Researcher: Which surface of the target does this nanobody cover?

Modeller: It lies across a short helix, a stretch of beta strand and the neighbouring loops of an FMN-binding flavin reductase domain protein from Alicyclobacillus. All structures and outcomes here are model predictions, so experiments might show something different.

Researcher: These are the sequences, each numbered sequentially rather than by an antibody scheme.

Target: MTEVDAQAFRRTCGLFTTGVTVVTTVVDGHVHGMTANSFTSVSLEPPLVLVCFDVRSKMAQLLPLSKAFTINVLAHDQEPVSRHFAGSAGGWNGTFIPFGSSVRLDDCLAALSCEVYAQYPAGDHVIVLGRVNDIYQRDEAGVPLVFWRGRYTSLVDDASARTCLG

Starting nanobody: QVKLQESGGGLVQPGGSLRLSCASSVPVSKFFLVGWYRQAPGKQRELVAGILFLGVTIYADSVKGRFTISRDDAKNTVFLQMNSLTTEDTAVYYCNAQLAYTPRGPDYWGQGTQVTVSS

Co-folded model of the target and the binder:
């Protein structure tokens, strides 16, 4: 049986378009944030979502302690926020706002306040299920930040599509 | 059903060492996270050290470089080697574990062992 090449696997998974999130948590008054695109909704009753982290990430180490986190869904103009929480220096100068038992970003398209519901070892990652106990949405409809083929991009909405056809 | 039993606490002079043990009634390989918390008089319980399921270790900043957590799967035991102890390390030390694959399952706690660092 042939082993799947890691680079081929990542390239193939990258053809499946995702949004982009920043996951935030608080331990002993210290906030930690981490960019993630492994977000999925799971259940309506109870309201569950999931996100996956490398077991060696700081987020994977902190969530068993904090037992709470926020999913911050990023808007199209927040690529610098994504890069900051993925480890690039100097990109974000916003603030954190209390939200449930954790914090959210002061600006994001949407946020989901979660308690850790369960954690499952999965190879070199952890699958974290979150039970959603509060939500936030921007007042105005927004366009999400999109990740595809390892690149940031955005959606073309109906208004933009009609304009382009002209 | 998980039972955790600590041992190894006691009185020690500053600069000394102690080794705490946490014996488990189930294989320690079943834990998602296992480790040690401590509670000093008048303070909240705080994490000292832990081991996640692939052996990833966690340390509080206050103990990094002085304490080492380890586990022995054959003995179903988790150890905390505490070196260069100071009076700030005086506390009751508790073993804590979370099982993998158990949604809404409780954390499991030992009864605690006293560590006292004084001249």
């Amino acid at each position: 049986m042939t082993e799947v090449d890691a680079q081929a696997f990542r390239r193939t998974c990258g053809l499946f378009t995702t949004g982009v999130t920043v996951v935030t948590t608080v331990v002993d008054g210290h906030v930690h944030g981490m960019t993630a695109n492994s977000f999925t909704s799971v259940s309506l009753e109870p309201p569950l979502v999931l996100v996956c982290f490398d077991v060696r990430s700081k987020m994977a180490q902190l969530l068993p302690l904090s037992k709470a986190f926020t999913i911050n869904v990023l808007a199209h103009d927040q690529e610098p926020v994504s890069r900051h929480f993925a480890g690039s220096a100097g990109g974000w100068n916003g603030t954190f706002i209390p939200f449930g038992s954790s914090v959210r970003l002061d600006d994001c398209l949407a946020a989901l306040s979660c308690e850790v519901y369960a954690q499952y070892p999965a190879g070199d990652h952890v699958i974290v299920l979150g039970r959603v106990n509060d939500i936030y949405q921007r007042d105005e409809a927004g366009v999400p930040l999109v990740f595809w083929r390892g690149r940031y991009t955005s959606l073309v909405d109906d208004a933009s599509a009609r304009t382009c056809l002209g | 059903q998980v039972k955790l039993q600590e041992s190894g606490g006691g009185l020690v002079q500053p600069g000394g060492s102690l080794r705490l043990s946490c014996a488990s009634s189930v294989p320690v390989s079943k834990f998602f996270l296992v480790g040690w918390y401590r509670q000093a008089p008048g303070k909240q319980r705080e994490l000292v050290a832990g081991i996640l399921f692939l052996g990833v270790t966690i340390y509080a900043d206050s103990v990094k470089g002085r304490f080492t957590i380890s586990r022995d799967d054959a003995k179903n035991t988790v150890f905390l080697q505490m070196n260069s102890l100071t009076t700030e390390d005086t506390a009751v030390y508790y073993c804590n574990a979370q099982l993998a694959y158990t949604p809404r399952g409780p954390d499991y706690w030992g009864q605690g062992t006293q560590v006292t660092v004084s001249s």

How do they meet?

Modeller: The binder's CDR1 touches the target's P64, Q119, P121 and V126. CDR2 lies mainly over V55, R56 and Q61, while CDR3 follows the strand from Y117 to P121 and reaches K67. This design is our initial reference, and any variant predicted to bind better replaces it.

Researcher: What does A to I at position 100, in the binder's CDR3, do?

Modeller: It is predicted to be tolerated, with no clear gain, so the reference stays. The larger side chain touches only the target's P121, as alanine does. The binder's R104 gains a salt bridge with the target's E115, without evident benefit.

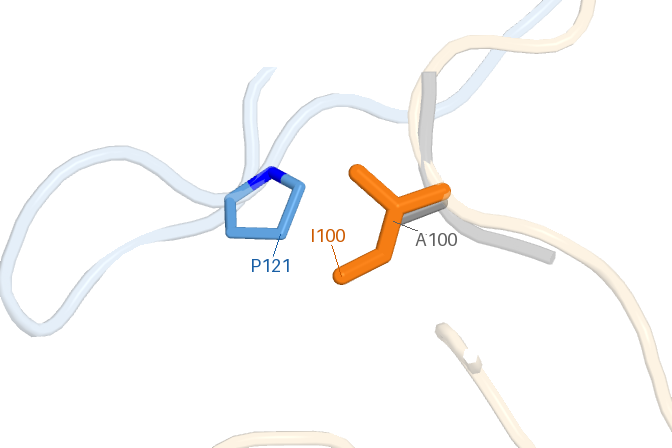
A to I at position 100 beside the target's P121, with the old side chain gray, the new one orange and target residues blue. The close-ups each come from a single predicted structure, whose polar contacts are dashed; the discussion ignores those that don't recur across predictions.

Researcher: And F to N at position 32, in CDR1?

Modeller: That variant is predicted to bind worse. The binder's F32 spans the target's P64, Q119, P121 and V126, and with asparagine there is no reliable placement of the binder. A small polar group is probably a poor cover for this mostly nonpolar patch.

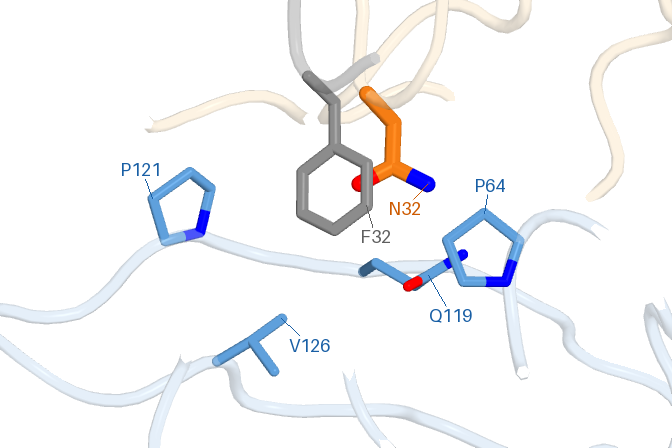
F to N at position 32, with the target's P64, Q119, P121 and V126.

Researcher: What about D to E at position 107, in CDR3?

Modeller: Predicted binding is about unchanged. The charge remains, but the salt bridge to the target's K67 disappears, as do contacts from the binder's A100 and Y101. The binder's F53 and I58 pick up the target's H125 and P64, respectively, which may compensate.

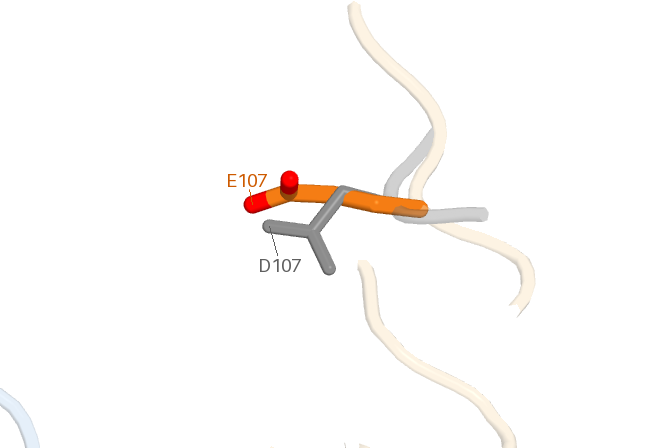
D to E at position 107, with the old binder laid onto the new pose and no target residue near enough to draw.

Researcher: How does R to Y at position 104 fare?

Modeller: The substitution is predicted to be tolerated, and the reference stands. This CDR3 residue rests against the target's Y117 either way, and tyrosine adds a hydrogen bond between their backbones. The arginine has no salt bridge in this reference, so its charge may matter little here.

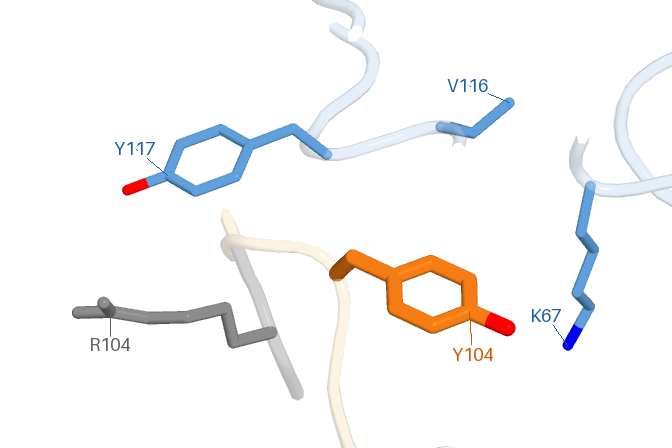
R to Y at position 104, with the target's K67, V116 and Y117.

Researcher: And its neighbour, P to E at position 103?

Modeller: It is predicted to bind about as well as the reference. Proline lies against the target's Y117 and A118, whereas glutamate only grazes Y117. The binder's D107 also loses its salt bridge, while its I58 gains the target's P64. The proline's contacts seem dispensable in this setting.

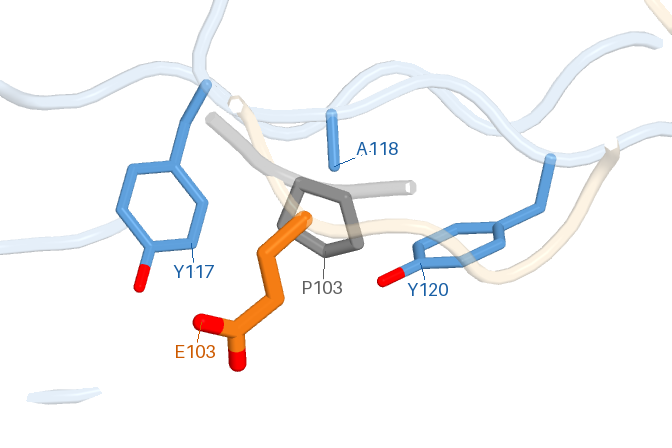
P to E at position 103, with the target's Y117, A118 and Y120.

Researcher: In CDR2, what happens with L to K at position 52?

Modeller: The change is predicted to be damaging. Leucine sits against the target's Q61 on the helix, and the lysine variant finds no convincing pose. One plausible cause is the cost of partly burying a charge without a partner.

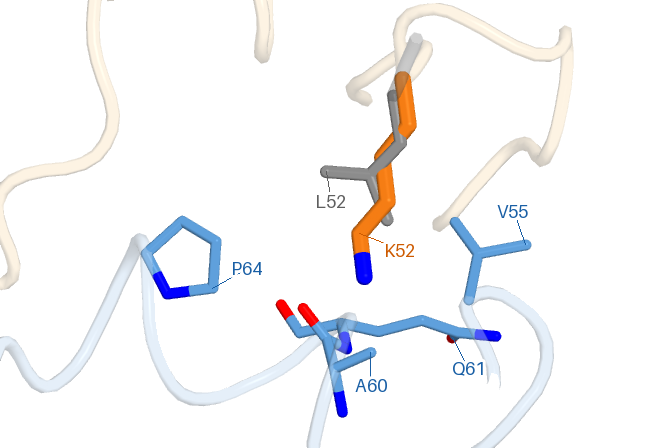
L to K at position 52, laid onto the earlier design's pose, with the target's V55, A60, Q61 and P64.

Researcher: And L to F at position 54, in the same loop?

Modeller: Worse binding is predicted. Leucine touches the target's V55, and with phenylalanine the binder's placement becomes uncertain. Both are hydrophobic, so shape may be the difficulty.

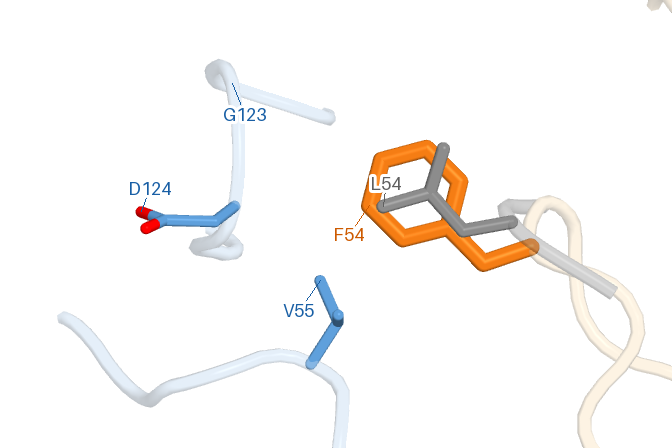
L to F at position 54, with the target's V55, G123 and D124.

Researcher: What does Y to G at position 101, in CDR3, do?

Modeller: This variant is predicted to bind far better and becomes the reference. Tyrosine leans on the target's Y120 and P121, while glycine instead forms a backbone-to-backbone hydrogen bond with Q119. The binder's R104 also gains the salt bridge to the target's E115, though its P103 loses A118. Having no side chain probably lets the loop approach the strand closely enough to pair with it.

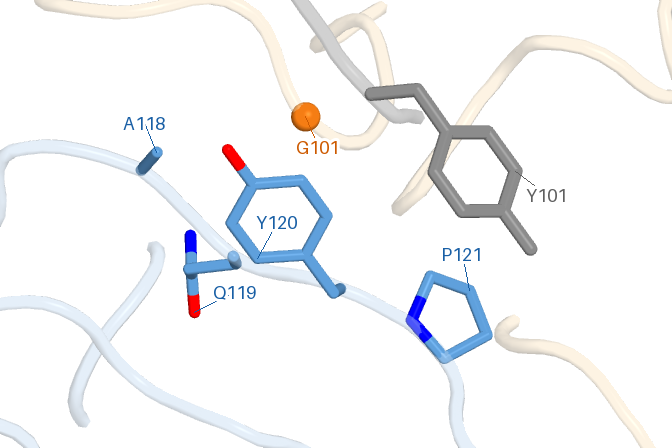
Y to G at position 101, with the target's A118, Q119, Y120 and P121.

Researcher: With G101 in the binder, what about D to F at position 107?

Modeller: It is predicted to be very damaging. The salt bridge to the target's K67 gives way to a glancing contact. The binder's F32 and Q98 both lose the target's P64, and its R104 loses E115. Since glutamate is tolerated in the starting design without that K67 bridge, the bulky, uncharged ring may be disturbing the wider interface.

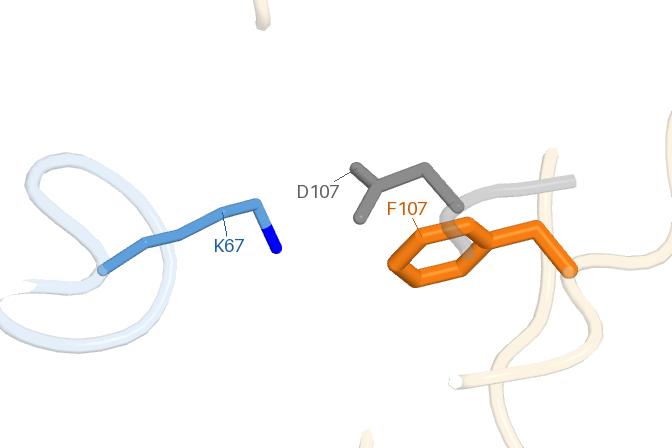
D to F at position 107, with the target's K67.

Researcher: How does A to I at position 100 fare on this reference?

Modeller: Here it is predicted to be advantageous, so the reference now carries both I100 and G101. Isoleucine reaches the target's Y120 as well as P121, and the backbone of the binder's L54 gains a hydrogen bond to the target's R56. Removing the neighbouring tyrosine may have freed room against Y120, which would explain why this substitution is neutral in the starting design.

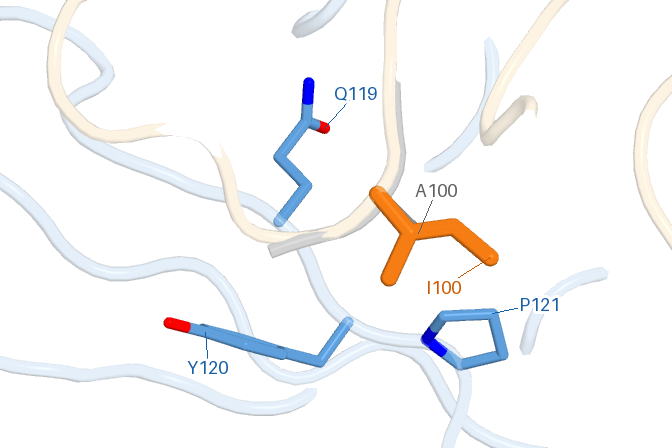
A to I at position 100, with the target's Q119, Y120 and P121.

Researcher: And R to I at position 104?

Modeller: That one is predicted to bind worse. Isoleucine keeps the backbone bond to the target's Y117 and the contacts with Y117 and R131, but cannot form the salt bridge with E115. The binder's L52 also loses the target's V55. In this reference, the bridge appears to outweigh arginine's closeness to the positive R131.

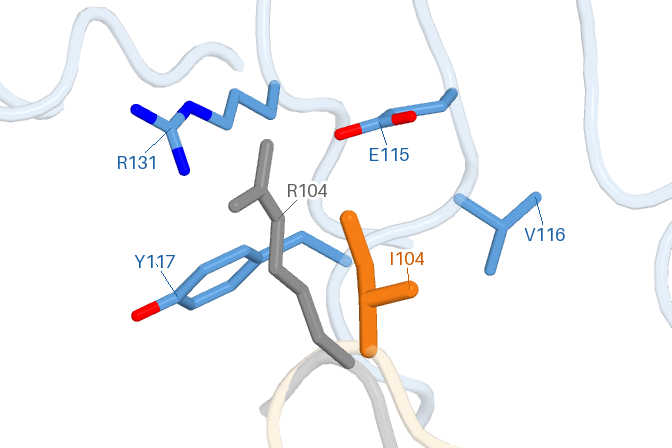
R to I at position 104, with the target's E115, V116, Y117 and R131.

Researcher: What about I to V at position 58, in CDR2?

Modeller: The variant is predicted to bind far worse. One carbon shorter, valine scarcely reaches the target's Q61. The binder's L33, L52 and L54 also lose their respective links to the target's P64, V55 and R56. Isoleucine's reach may help seat both CDR1 and CDR2.

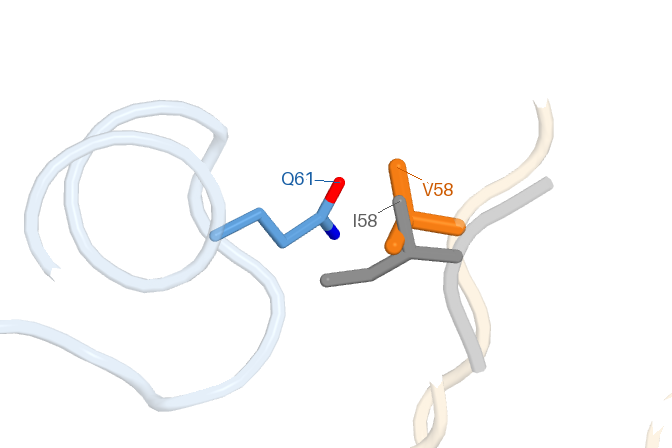
I to V at position 58, with the target's Q61.

Researcher: What does R to P at position 104 give?

Modeller: Proline is predicted to be damaging. It still touches the target's Y117, but loses E115, R131 and the backbone bond to Y117, consistent with its lacking both a charge and a backbone NH. CDR2 loses contacts too, and a new hydrogen bond from the binder's Q98 to the target's Q119 apparently cannot compensate.

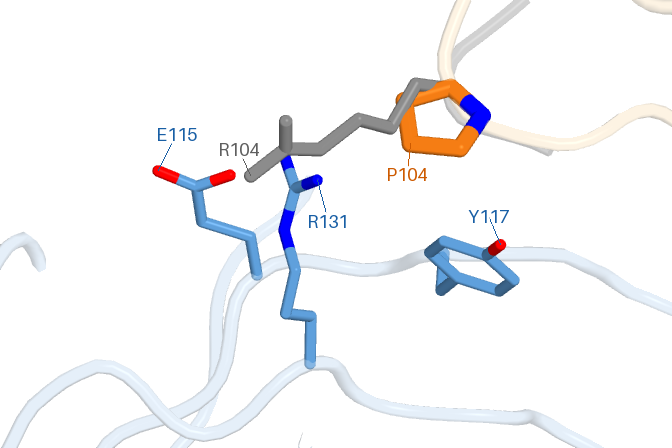
R to P at position 104, with the target's E115, Y117 and R131.

Researcher: And L to N at position 54?

Modeller: The prediction is that it binds worse. In this reference, leucine lies against the target's D124 and bonds through its backbone to R56. Asparagine trades both for contact with V55, while the binder's L52 and V56 lose their hold on that valine. The loop seems to sit differently despite the similar side-chain size.

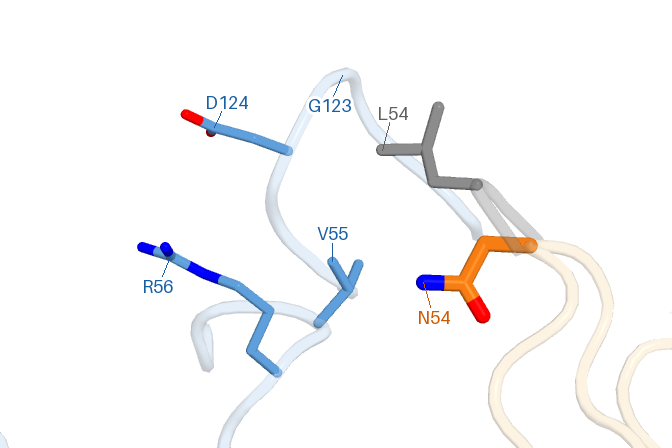
L to N at position 54, with the target's V55, R56, G123 and D124.

Researcher: How about F to W at position 53, also in CDR2?

Modeller: It is predicted to be strongly damaging. Phenylalanine fits among the target's V55, P121, H125 and V126, but tryptophan keeps only V55 and P121. Next door, the binder's L54 loses both of its partners. The larger ring probably cannot settle as deeply.

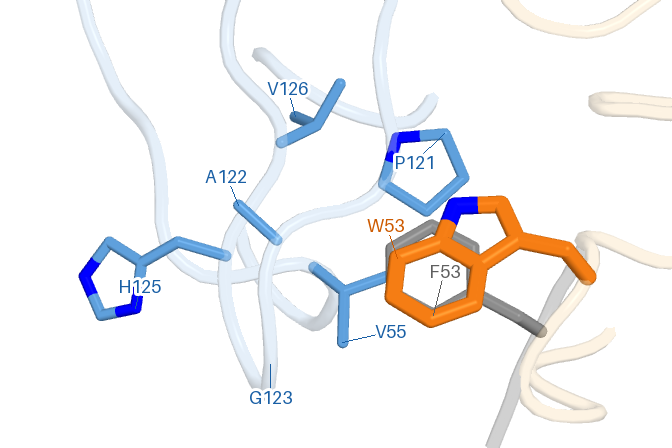
F to W at position 53, with the target's V55, P121, H125 and V126.

Researcher: And L to Y at position 54?

Modeller: Tyrosine is predicted to bind worse. Like asparagine, it touches the target's V55 instead of R56 and D124, and the binder's L52 and V56 lose V55. Together with the phenylalanine result, this suggests that the site prefers leucine's branched, nonpolar shape.

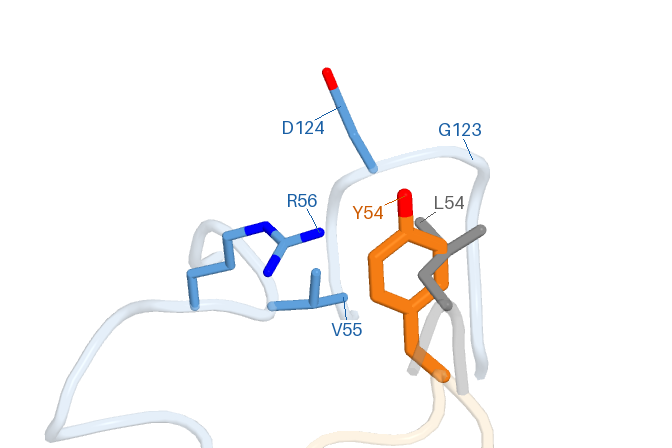
L to Y at position 54, with the target's V55, R56, G123 and D124.

Researcher: What happens with G to L at position 101?

Modeller: Binding is predicted to be far worse. Glycine's backbone hydrogen-bonds to the target's Q119 and Y120, and with leucine no dependable pose emerges. As with the original tyrosine, a bulky side chain likely obstructs that close approach.

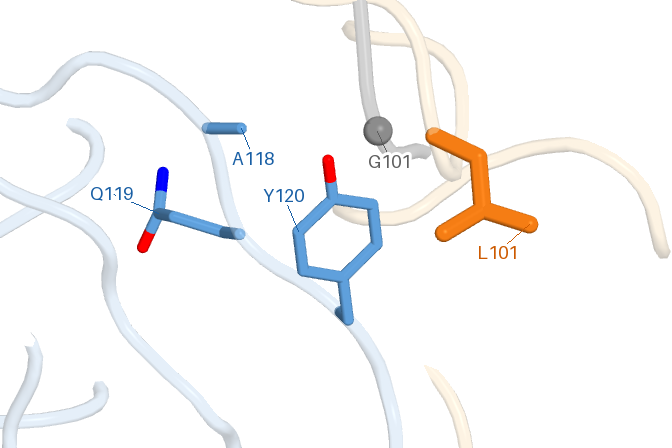
G to L at position 101, with the target's A118, Q119 and Y120.

Researcher: Which design comes out best overall?

Modeller: The one combining Y to G at position 101 with A to I at position 100. It is predicted to bind far better than the starting nanobody, with a confidently modelled interface.

Its sequence: QVKLQESGGGLVQPGGSLRLSCASSVPVSKFFLVGWYRQAPGKQRELVAGILFLGVTIYADSVKGRFTISRDDAKNTVFLQMNSLTTEDTAVYYCNAQLIGTPRGPDYWGQGTQVTVSS

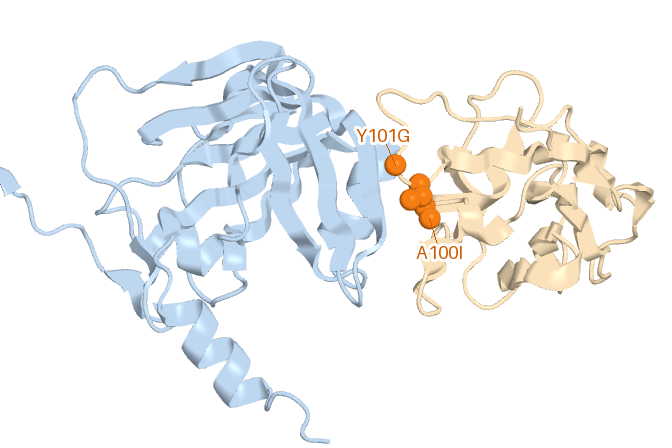
The whole final complex, with the target pale blue, the binder pale orange and side chains that differ from the start as orange spheres.

Researcher: So what does this target want from a binder?

Modeller: The predictions favor a CDR3 that runs close along the target's strand. Glycine at binder position 101 allows backbone bonds to Q119 and Y120, and with it present, isoleucine at 100 covers Y120 and P121. Arginine at 104 then pairs with the target's E115. Aspartate at 107 meets K67, although glutamate there and at 103 is tolerated in the starting design.

Elsewhere they favor closely fitted hydrophobic side chains on the binder: F32 and F53 around the target's P121 and V126, L52 against V55, L54 by R56 and D124, and I58 reaching Q61. They argue against bulk at binder position 101, larger rings at 53, any aromatic tried at 54 or 107, a shorter side chain at 58, polar or charged replacements at 32, 52 and 54, and giving up arginine at 104 once its salt bridge has formed.